Designing a Minibinder Against D-Allose Kinase

An isoleucine on a loop of D-allose kinase from Clostridia offers a greasy knob for a binder to surround. An 80-residue helical minibinder starts out doing just that. All structures here are computed, and each effect on binding is a judgment drawn from a prediction model's assessment of the interface, not a measurement.

Target sequence: MDYVIGIDIGGTNFRIGTVSADGKLMNFEKKSSRIIVADGAVEGISKEIKQYIIRYDLEGKIKAVAIGVPSIVSKDKSFVYSTPNLKGIDNIDLGNLLSNHLNLPVYIDRDVNYLLINDIKSNNLDINRDKTILGFYVGTGFGNAIYINGNLYSGKNGVAGELGHVPMYGVKEPCSCGNIGCAETICSGLYLEKIAKEFFPNTIIDDIFEKHSNEPVIEDFVKTIAIIAATEINILDPDYVILAGGVISMKGFSKDFLVSEIRKSLRKPYPEKNIEFIFTEQTHQSGVLGSAAYVFNKEN

Starting binder: SDEALEEAIDAFDYKAEELEEDEDVTSDEDLSEELEEFIEAFDELLEEVEENPDSDLVDELVEEVFNVYNDFYMRKLFID

In silico complex, binder last:
Amino acid sequence: MDYVIGIDIGGTNFRIGTVSADGKLMNFEKKSSRIIVADGAVEGISKEIKQYIIRYDLEGKIKAVAIGVPSIVSKDKSFVYSTPNLKGIDNIDLGNLLSNHLNLPVYIDRDVNYLLINDIKSNNLDINRDKTILGFYVGTGFGNAIYINGNLYSGKNGVAGELGHVPMYGVKEPCSCGNIGCAETICSGLYLEKIAKEFFPNTIIDDIFEKHSNEPVIEDFVKTIAIIAATEINILDPDYVILAGGVISMKGFSKDFLVSEIRKSLRKPYPEKNIEFIFTEQTHQSGVLGSAAYVFNKEN
Amino acid sequence: SDEALEEAIDAFDYKAEELEEDEDVTSDEDLSEELEEFIEAFDELLEEVEENPDSDLVDELVEEVFNVYNDFYMRKLFID
């Protein structure tokens, strides 16, 4: 029986699991990403995977490893260009180096690409592999993934879907990417935290939508998310739009208001008339499941 | 004001209790460390309120506890 090891690496957490062809997850573990990469990313990650295989008696049973990273990754799913939130995996051919250490195929991709694959599979959105689907993942940052005719769309350099880094006219906020005025600087949970500190210093951030949803600064926050999403929807004319992430899942967040604001900015009659929005919830396992699903999908 | 301070303390106390009883938080090494940081910041505020309730340090500590808690909360929103 062939399994896939799915891995979701963040700045803090390393999540790993064994996934069967029918999508069942087992042997799920969570470890510190910083500890695993401390003595070198390739050595640390390969050692952890090797120990994991031994720990669960998986020798000879693993067909591939798939790894989601918070990074920009090459089109061939191997080279990691930049990982701002986790030192030690910049400018490295991580996929091929790990593959050589493990003697297994290794696929690397942006974490949000695997979140989209998991959402598509979990909601049975593309059984015939002919749909175009956009994913918007609003958490600490603004994540975006693009799926066209049954496949993730990577672009020439593998960096398609960096919607959080499009320039917003008049915005002066410096971005961690080195640019000024990226959408992510004003359309993210980090910006929501700045709003809470500046405008609502006596409100714990959990309550910000329940208590302050009618305040202009909160409405503008949601409207900006809507404008950015609507821009990509107008360009790609998708069958479905996934809306997810911790900000959208916050108590009191008005999903109806977000959808209404998106529709206001959509071209009429289409895509506005028949676009379908799907709100999903992310779990600790979503990235692991999505990375494995990618492998099974590419094999048919 | 005294009302704003009392409301903040009530909110922090409620959240500290809720998080300390949350097995997903307490069983997670990184989340439990962040919870401990929040509890320590909150304890420091409570000590200063008891000793010097009218001091400017109380206002600074309230701001610090909000910042620590909100940063912790924002990390929970990110797909851990």

The knob is the target's I204, contacted by binder residues F12, K15, F66 and Y69. The binder's fourth helix runs past it and ends in a short tail. Mutations are always in the binder, and each trial modifies and is compared with the reference, the best design so far.

Trial 1. F66L, F78D and D80G together leave predicted binding about unchanged. In helix 4, L66 keeps phenylalanine's contacts with target P201, N202 and I204, while D78 adds a hydrogen bond to target T140. G80 gives up the tail's salt bridge to target R15, but binder D30 gains one with target R34, so gains may offset losses. The reference stays.

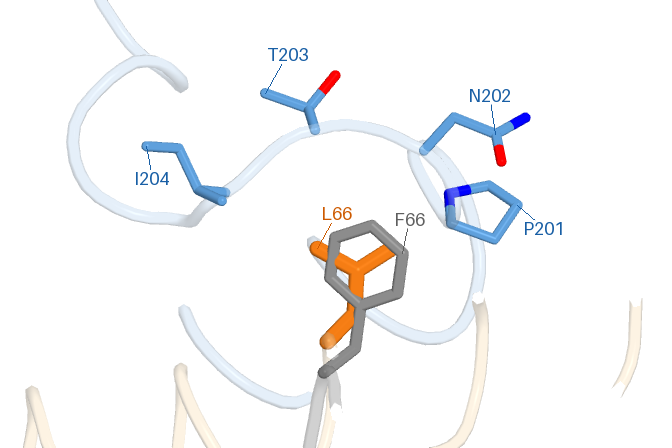
F66L beside target P201, N202, T203 and I204, with the old side chain gray, the new one orange and target residues blue. Only one of the repeated predictions is pictured each time, with dashes for its possible hydrogen bonds; the text counts only contacts that most of the models share.

Trial 2. Y69R with F78L is predicted to diminish binding greatly, and the model cannot place the binder reliably. Y69 lies against target I204 and hydrogen-bonds to D206, while F78 rests on target T140. Since position 78 has tolerated aspartate, losing the tyrosine ring is the likelier cause.

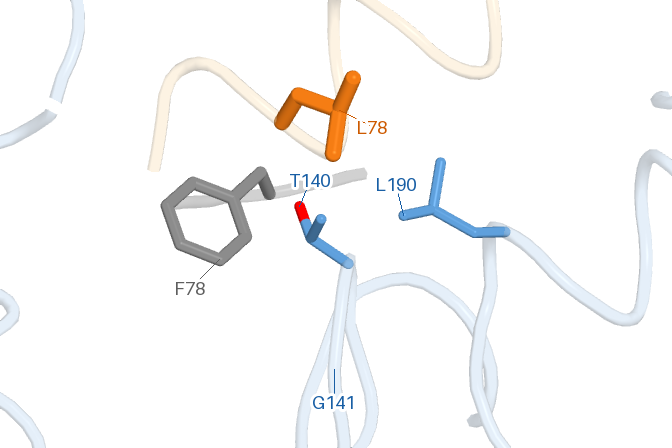
F78L with target T140, G141 and L190.

Trial 3. D28P and D30N make the binder far less likely to bind, by the model, which finds no dependable placement. D28, in a loop, forms a salt bridge with target K30; D30, in helix 3, only grazes target T12 and N13. Proline removes a charge and may also distort the loop.

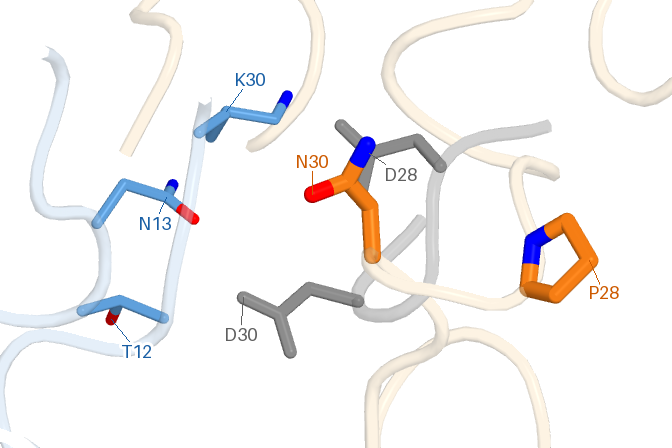
D30N and D28P near target T12, N13 and K30.

Trial 4. With Y69F, N70L and Y73H, the design comes out far behind in the prediction, its position uncertain. Phenylalanine lacks the hydroxyl for Y69's bond to target D206, and leucine cannot make N70's bond to the backbone of target I205. Histidine also shrinks the ring lying against target I205, D206 and M250. Any of these could matter.

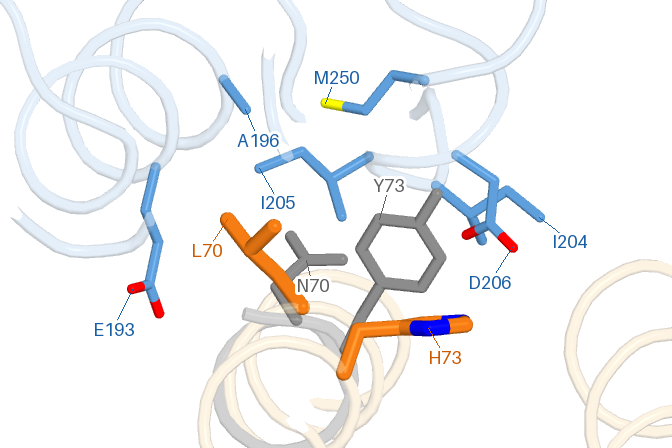
N70L and Y73H, laid onto the earlier design's pose, with target E193, I204, I205, D206 and M250.

Trial 5. The F78R and D80E variant is inferior by the score. R78 still meets target T140, but the longer E80 loses aspartate's bonds to target R15 and H284. Glycine also lost them in trial 1 without net cost, so the contacts do not fully explain the decline.

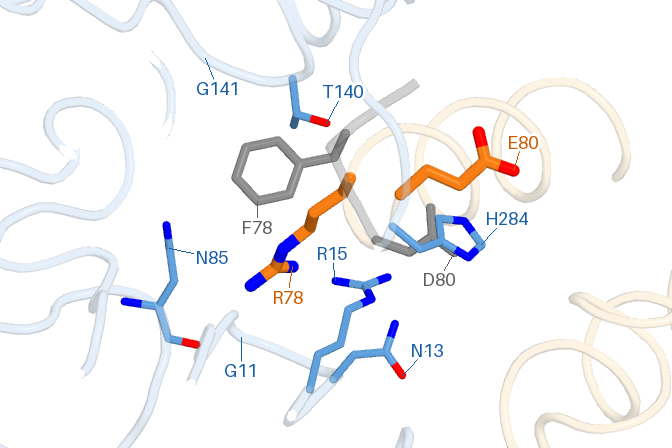
F78R and D80E among target R15, T140 and H284.

Trial 6. D30N, Y73I and L77I leave the design about level in the prediction. In helix 4, I73 keeps only target I205 and I77 only target G246, so their contacts with target M250 seem dispensable here. N30 remains peripheral, which points toward proline as the problem in trial 3. The reference is unchanged.

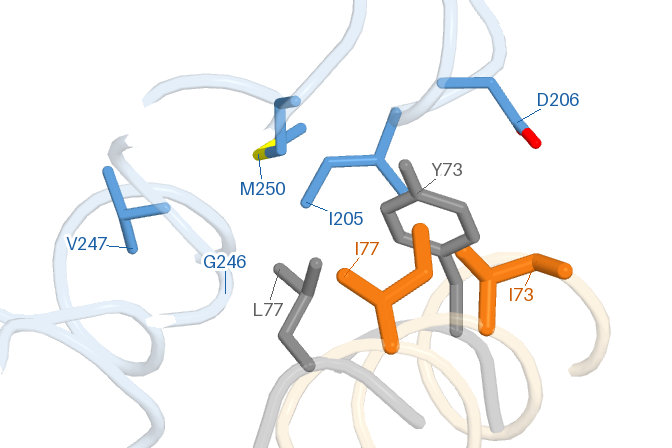
Y73I and L77I facing target I205, D206, G246 and M250.

Trial 7. N70Q, Y73H and L77P are predicted to diminish binding sharply, leaving no trustworthy model of the complex. Glutamine's extra length may misplace the amide that bonds to target I205, and proline may disrupt the end of helix 4. Y73H recurs from trial 4, again in company.

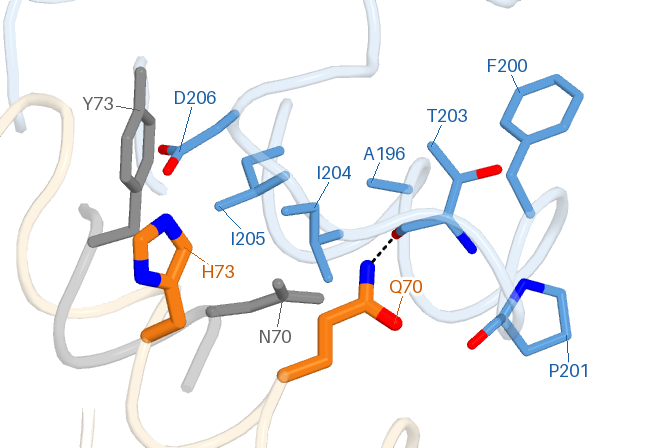
N70Q and Y73H near target I204, I205 and D206.

Trial 8. By the model, F66G with F78I is much less likely to bind, and its placement is unresolved. Isoleucine replaces the ring on target T140. Glycine strips away the side chain covering target P201, N202 and I204 and tends to destabilize helices, making it the stronger suspect.

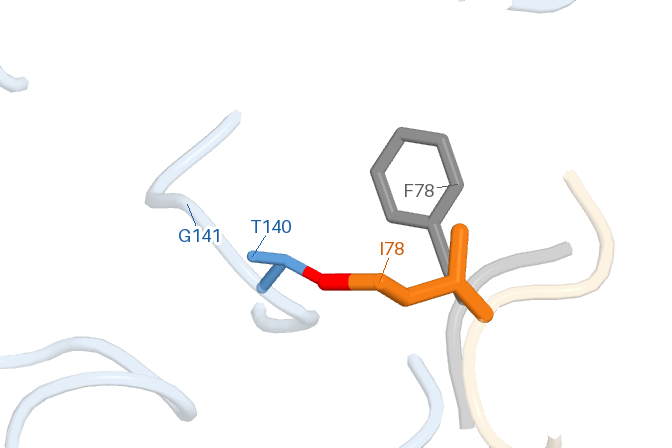
F78I beside target T140 and G141.

Trial 9. F66M and I79L are predicted to boost binding greatly. Flexible M66 trades target P201 for T203 while retaining N202 and I204. In the tail, L79 extends its contact from target Q282 to T283 and H284, and its backbone hydrogen-bonds to target R15. Binder D80 now pairs backbone to backbone with target T12 and N13, and binder A4 reaches target N202. A better-seated tail plausibly helps, though neither mutation is tested alone. This becomes the reference.

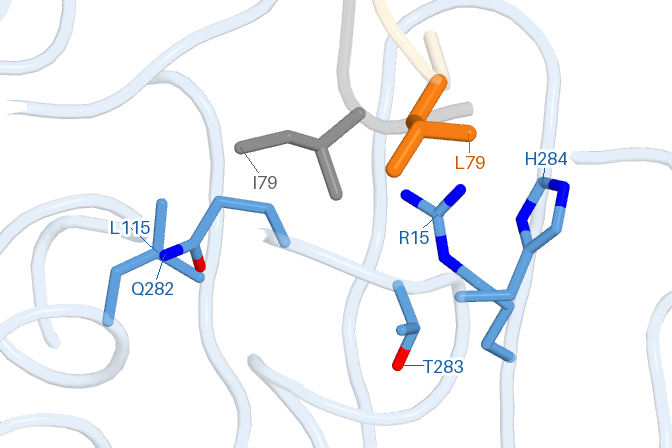
I79L with target R15, Q282, T283 and H284.

Trial 10. Adding S27T, D28H and L77M gives a design superior by the score. H28 exchanges the salt bridge to target K30 for hydrogen bonds to target N13 and the T12 backbone, and rests against S32. Nearby, binder D24 takes over target K30, binder E29 meets target I35, and binder D30 bonds to target S32. T27 and M77 make no lasting contact, suggesting that the gain comes from around H28. All three mutations carry forward into the new reference.

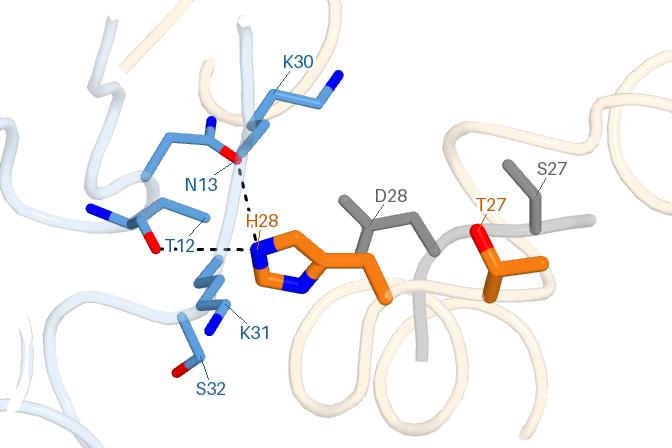
D28H and S27T near target T12, N13, K30 and S32.

Trial 11. A11L plus D71T comes out far behind in the prediction. T71 relieves a like-charge pairing with target E193 and hydrogen-bonds to it, which looks favorable. L11 still touches target I204, but binder F12 loses that contact and binder A4 leaves target N202. The larger leucine may push helix 1 out of place.

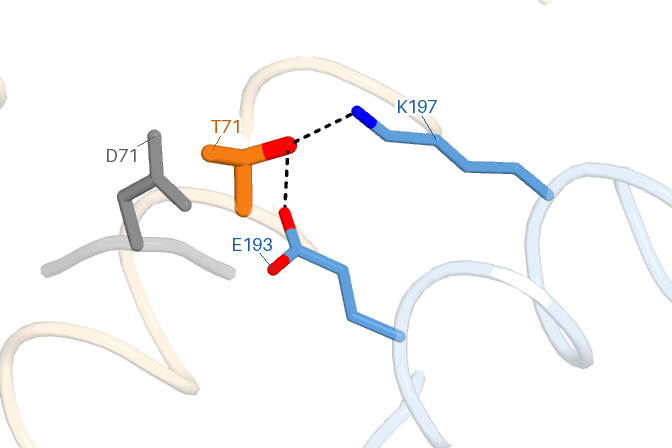
D71T with target E193 and K197.

Trial 12. Combining L31V, M66Y and D80Q is predicted to diminish binding heavily. The shorter V31 only brushes target T12. Y66 adds a hydrogen bond to the target's N202 backbone and Q80 one to target T140, yet binder A4 loses target N202 and binder E63 its salt bridge to target K197. The new bonds may come at the expense of overall fit.

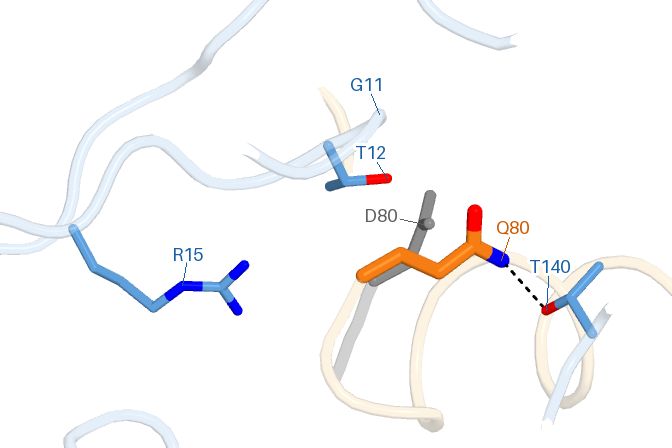
D80Q among target G11, T12, R15 and T140.

Trial 13. The pairing of M66Y and D71T is far inferior by the score, and the binder cannot be positioned with confidence. The mutations put a rigid ring beside target I204 and remove the charge near target E193. Both have appeared in poorly scoring variants, so neither can be singled out.

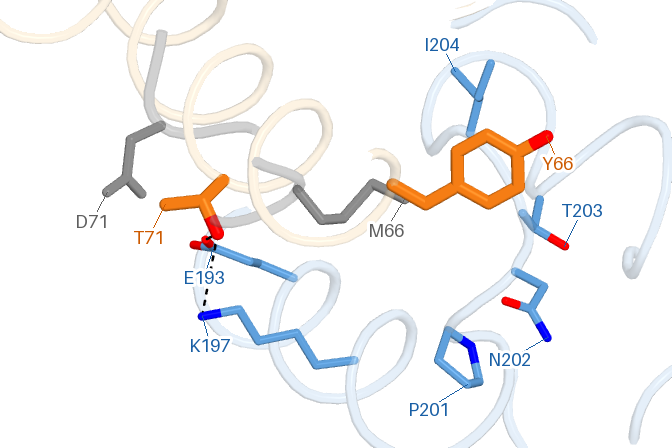
M66Y and D71T with target E193, K197, N202 and I204.

Trial 14. M66Y and D80Q, now without L31V, again leave the design far less likely to bind, by the model. The same new bonds form, and binder A4 and E63 again lose their partners. The decline in trial 12 therefore does not require L31V.

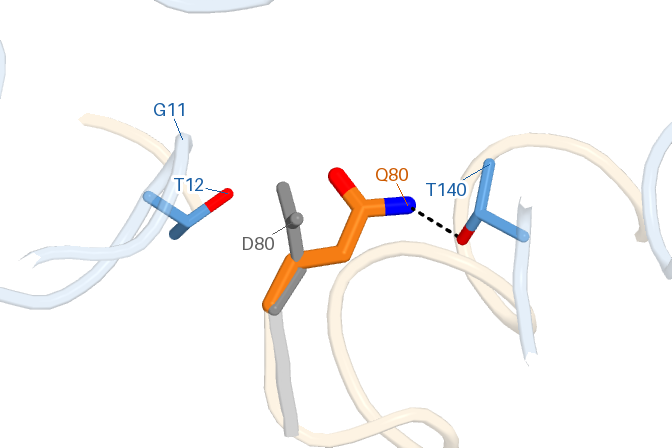
D80Q beside target G11, T12 and T140.

Trial 15. D24L with Y73R falls far behind in the prediction. L24, in helix 2, cannot keep the salt bridge to target K30. R73 gains one with target D206 but leaves M250, and binder H28 loses its bond to the target's T12 backbone. The new charge pair apparently fails to compensate.

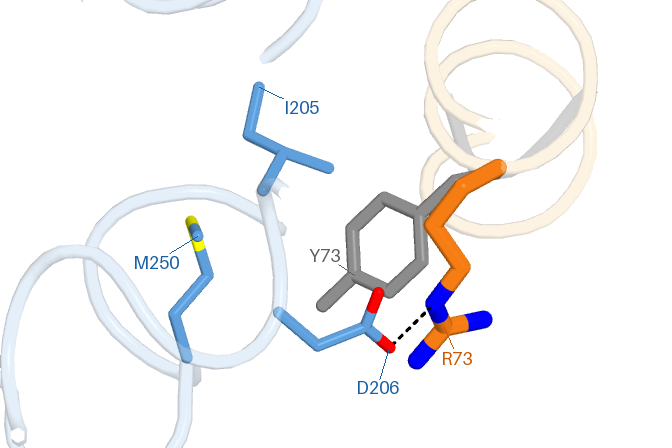
Y73R with target I205, D206 and M250.

Trial 16. E6Q, D24L and D80Q are predicted to diminish binding markedly. Position 6, in helix 1, has no stable target contact before or after. L24 again forfeits the salt bridge, Q80 lets go of target T12 and N13, and binder H28 loses its hold on the target's T12 backbone and S32. This whole side of the interface appears to loosen.

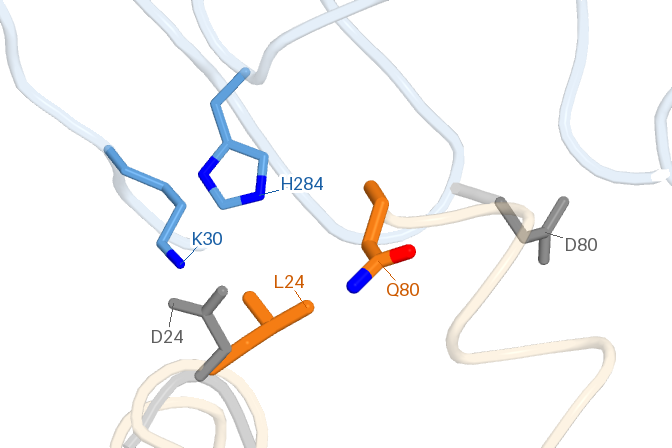
D80Q and D24L with target K30 and H284, the old binder laid onto the new pose.

The best design overall is that of trial 10, carrying S27T, D28H, F66M, L77M and I79L. It is far superior to the start by the score, and its interface is confidently predicted.

Final binder: SDEALEEAIDAFDYKAEELEEDEDVTTHEDLSEELEEFIEAFDELLEEVEENPDSDLVDELVEEVMNVYNDFYMRKMFLD

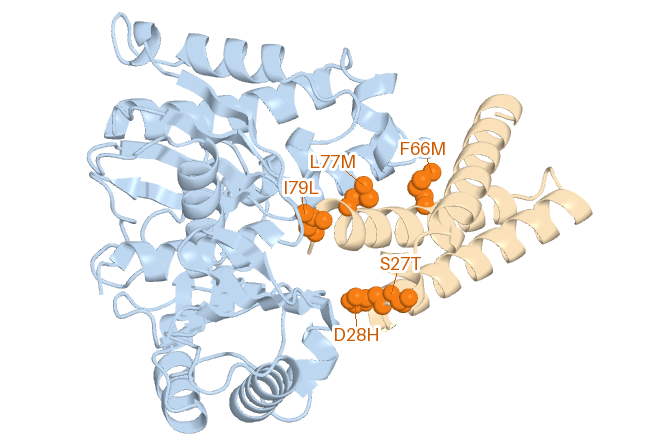
The final complex, target pale blue and binder pale orange, with side chains that differ from the start as orange spheres.

The predictions favor a close hydrophobic collar around target I204: small A11, aromatic F12 and Y69, and flexible M66. Beside it, they favor binder K15 and Y69 bonding to target D206, and N70 to the target's I205 backbone. On the other side, they favor binder H28 against target T12, N13 and S32, an acidic residue at binder position 24 for target K30, and a tail with L79 against target Q282 to H284 and D80 along target T12 and N13.

Binder positions 73, 77 and 78 accept some substitutions, at least in the starting design. The predictions discourage proline at 28 or 77, glycine or tyrosine at 66, threonine at 71, glutamine at 80, and replacing D24, Y69 or N70, although each was tested only in combination. Above all, they favor preserving the overall fit rather than adding a single hydrogen bond or salt bridge.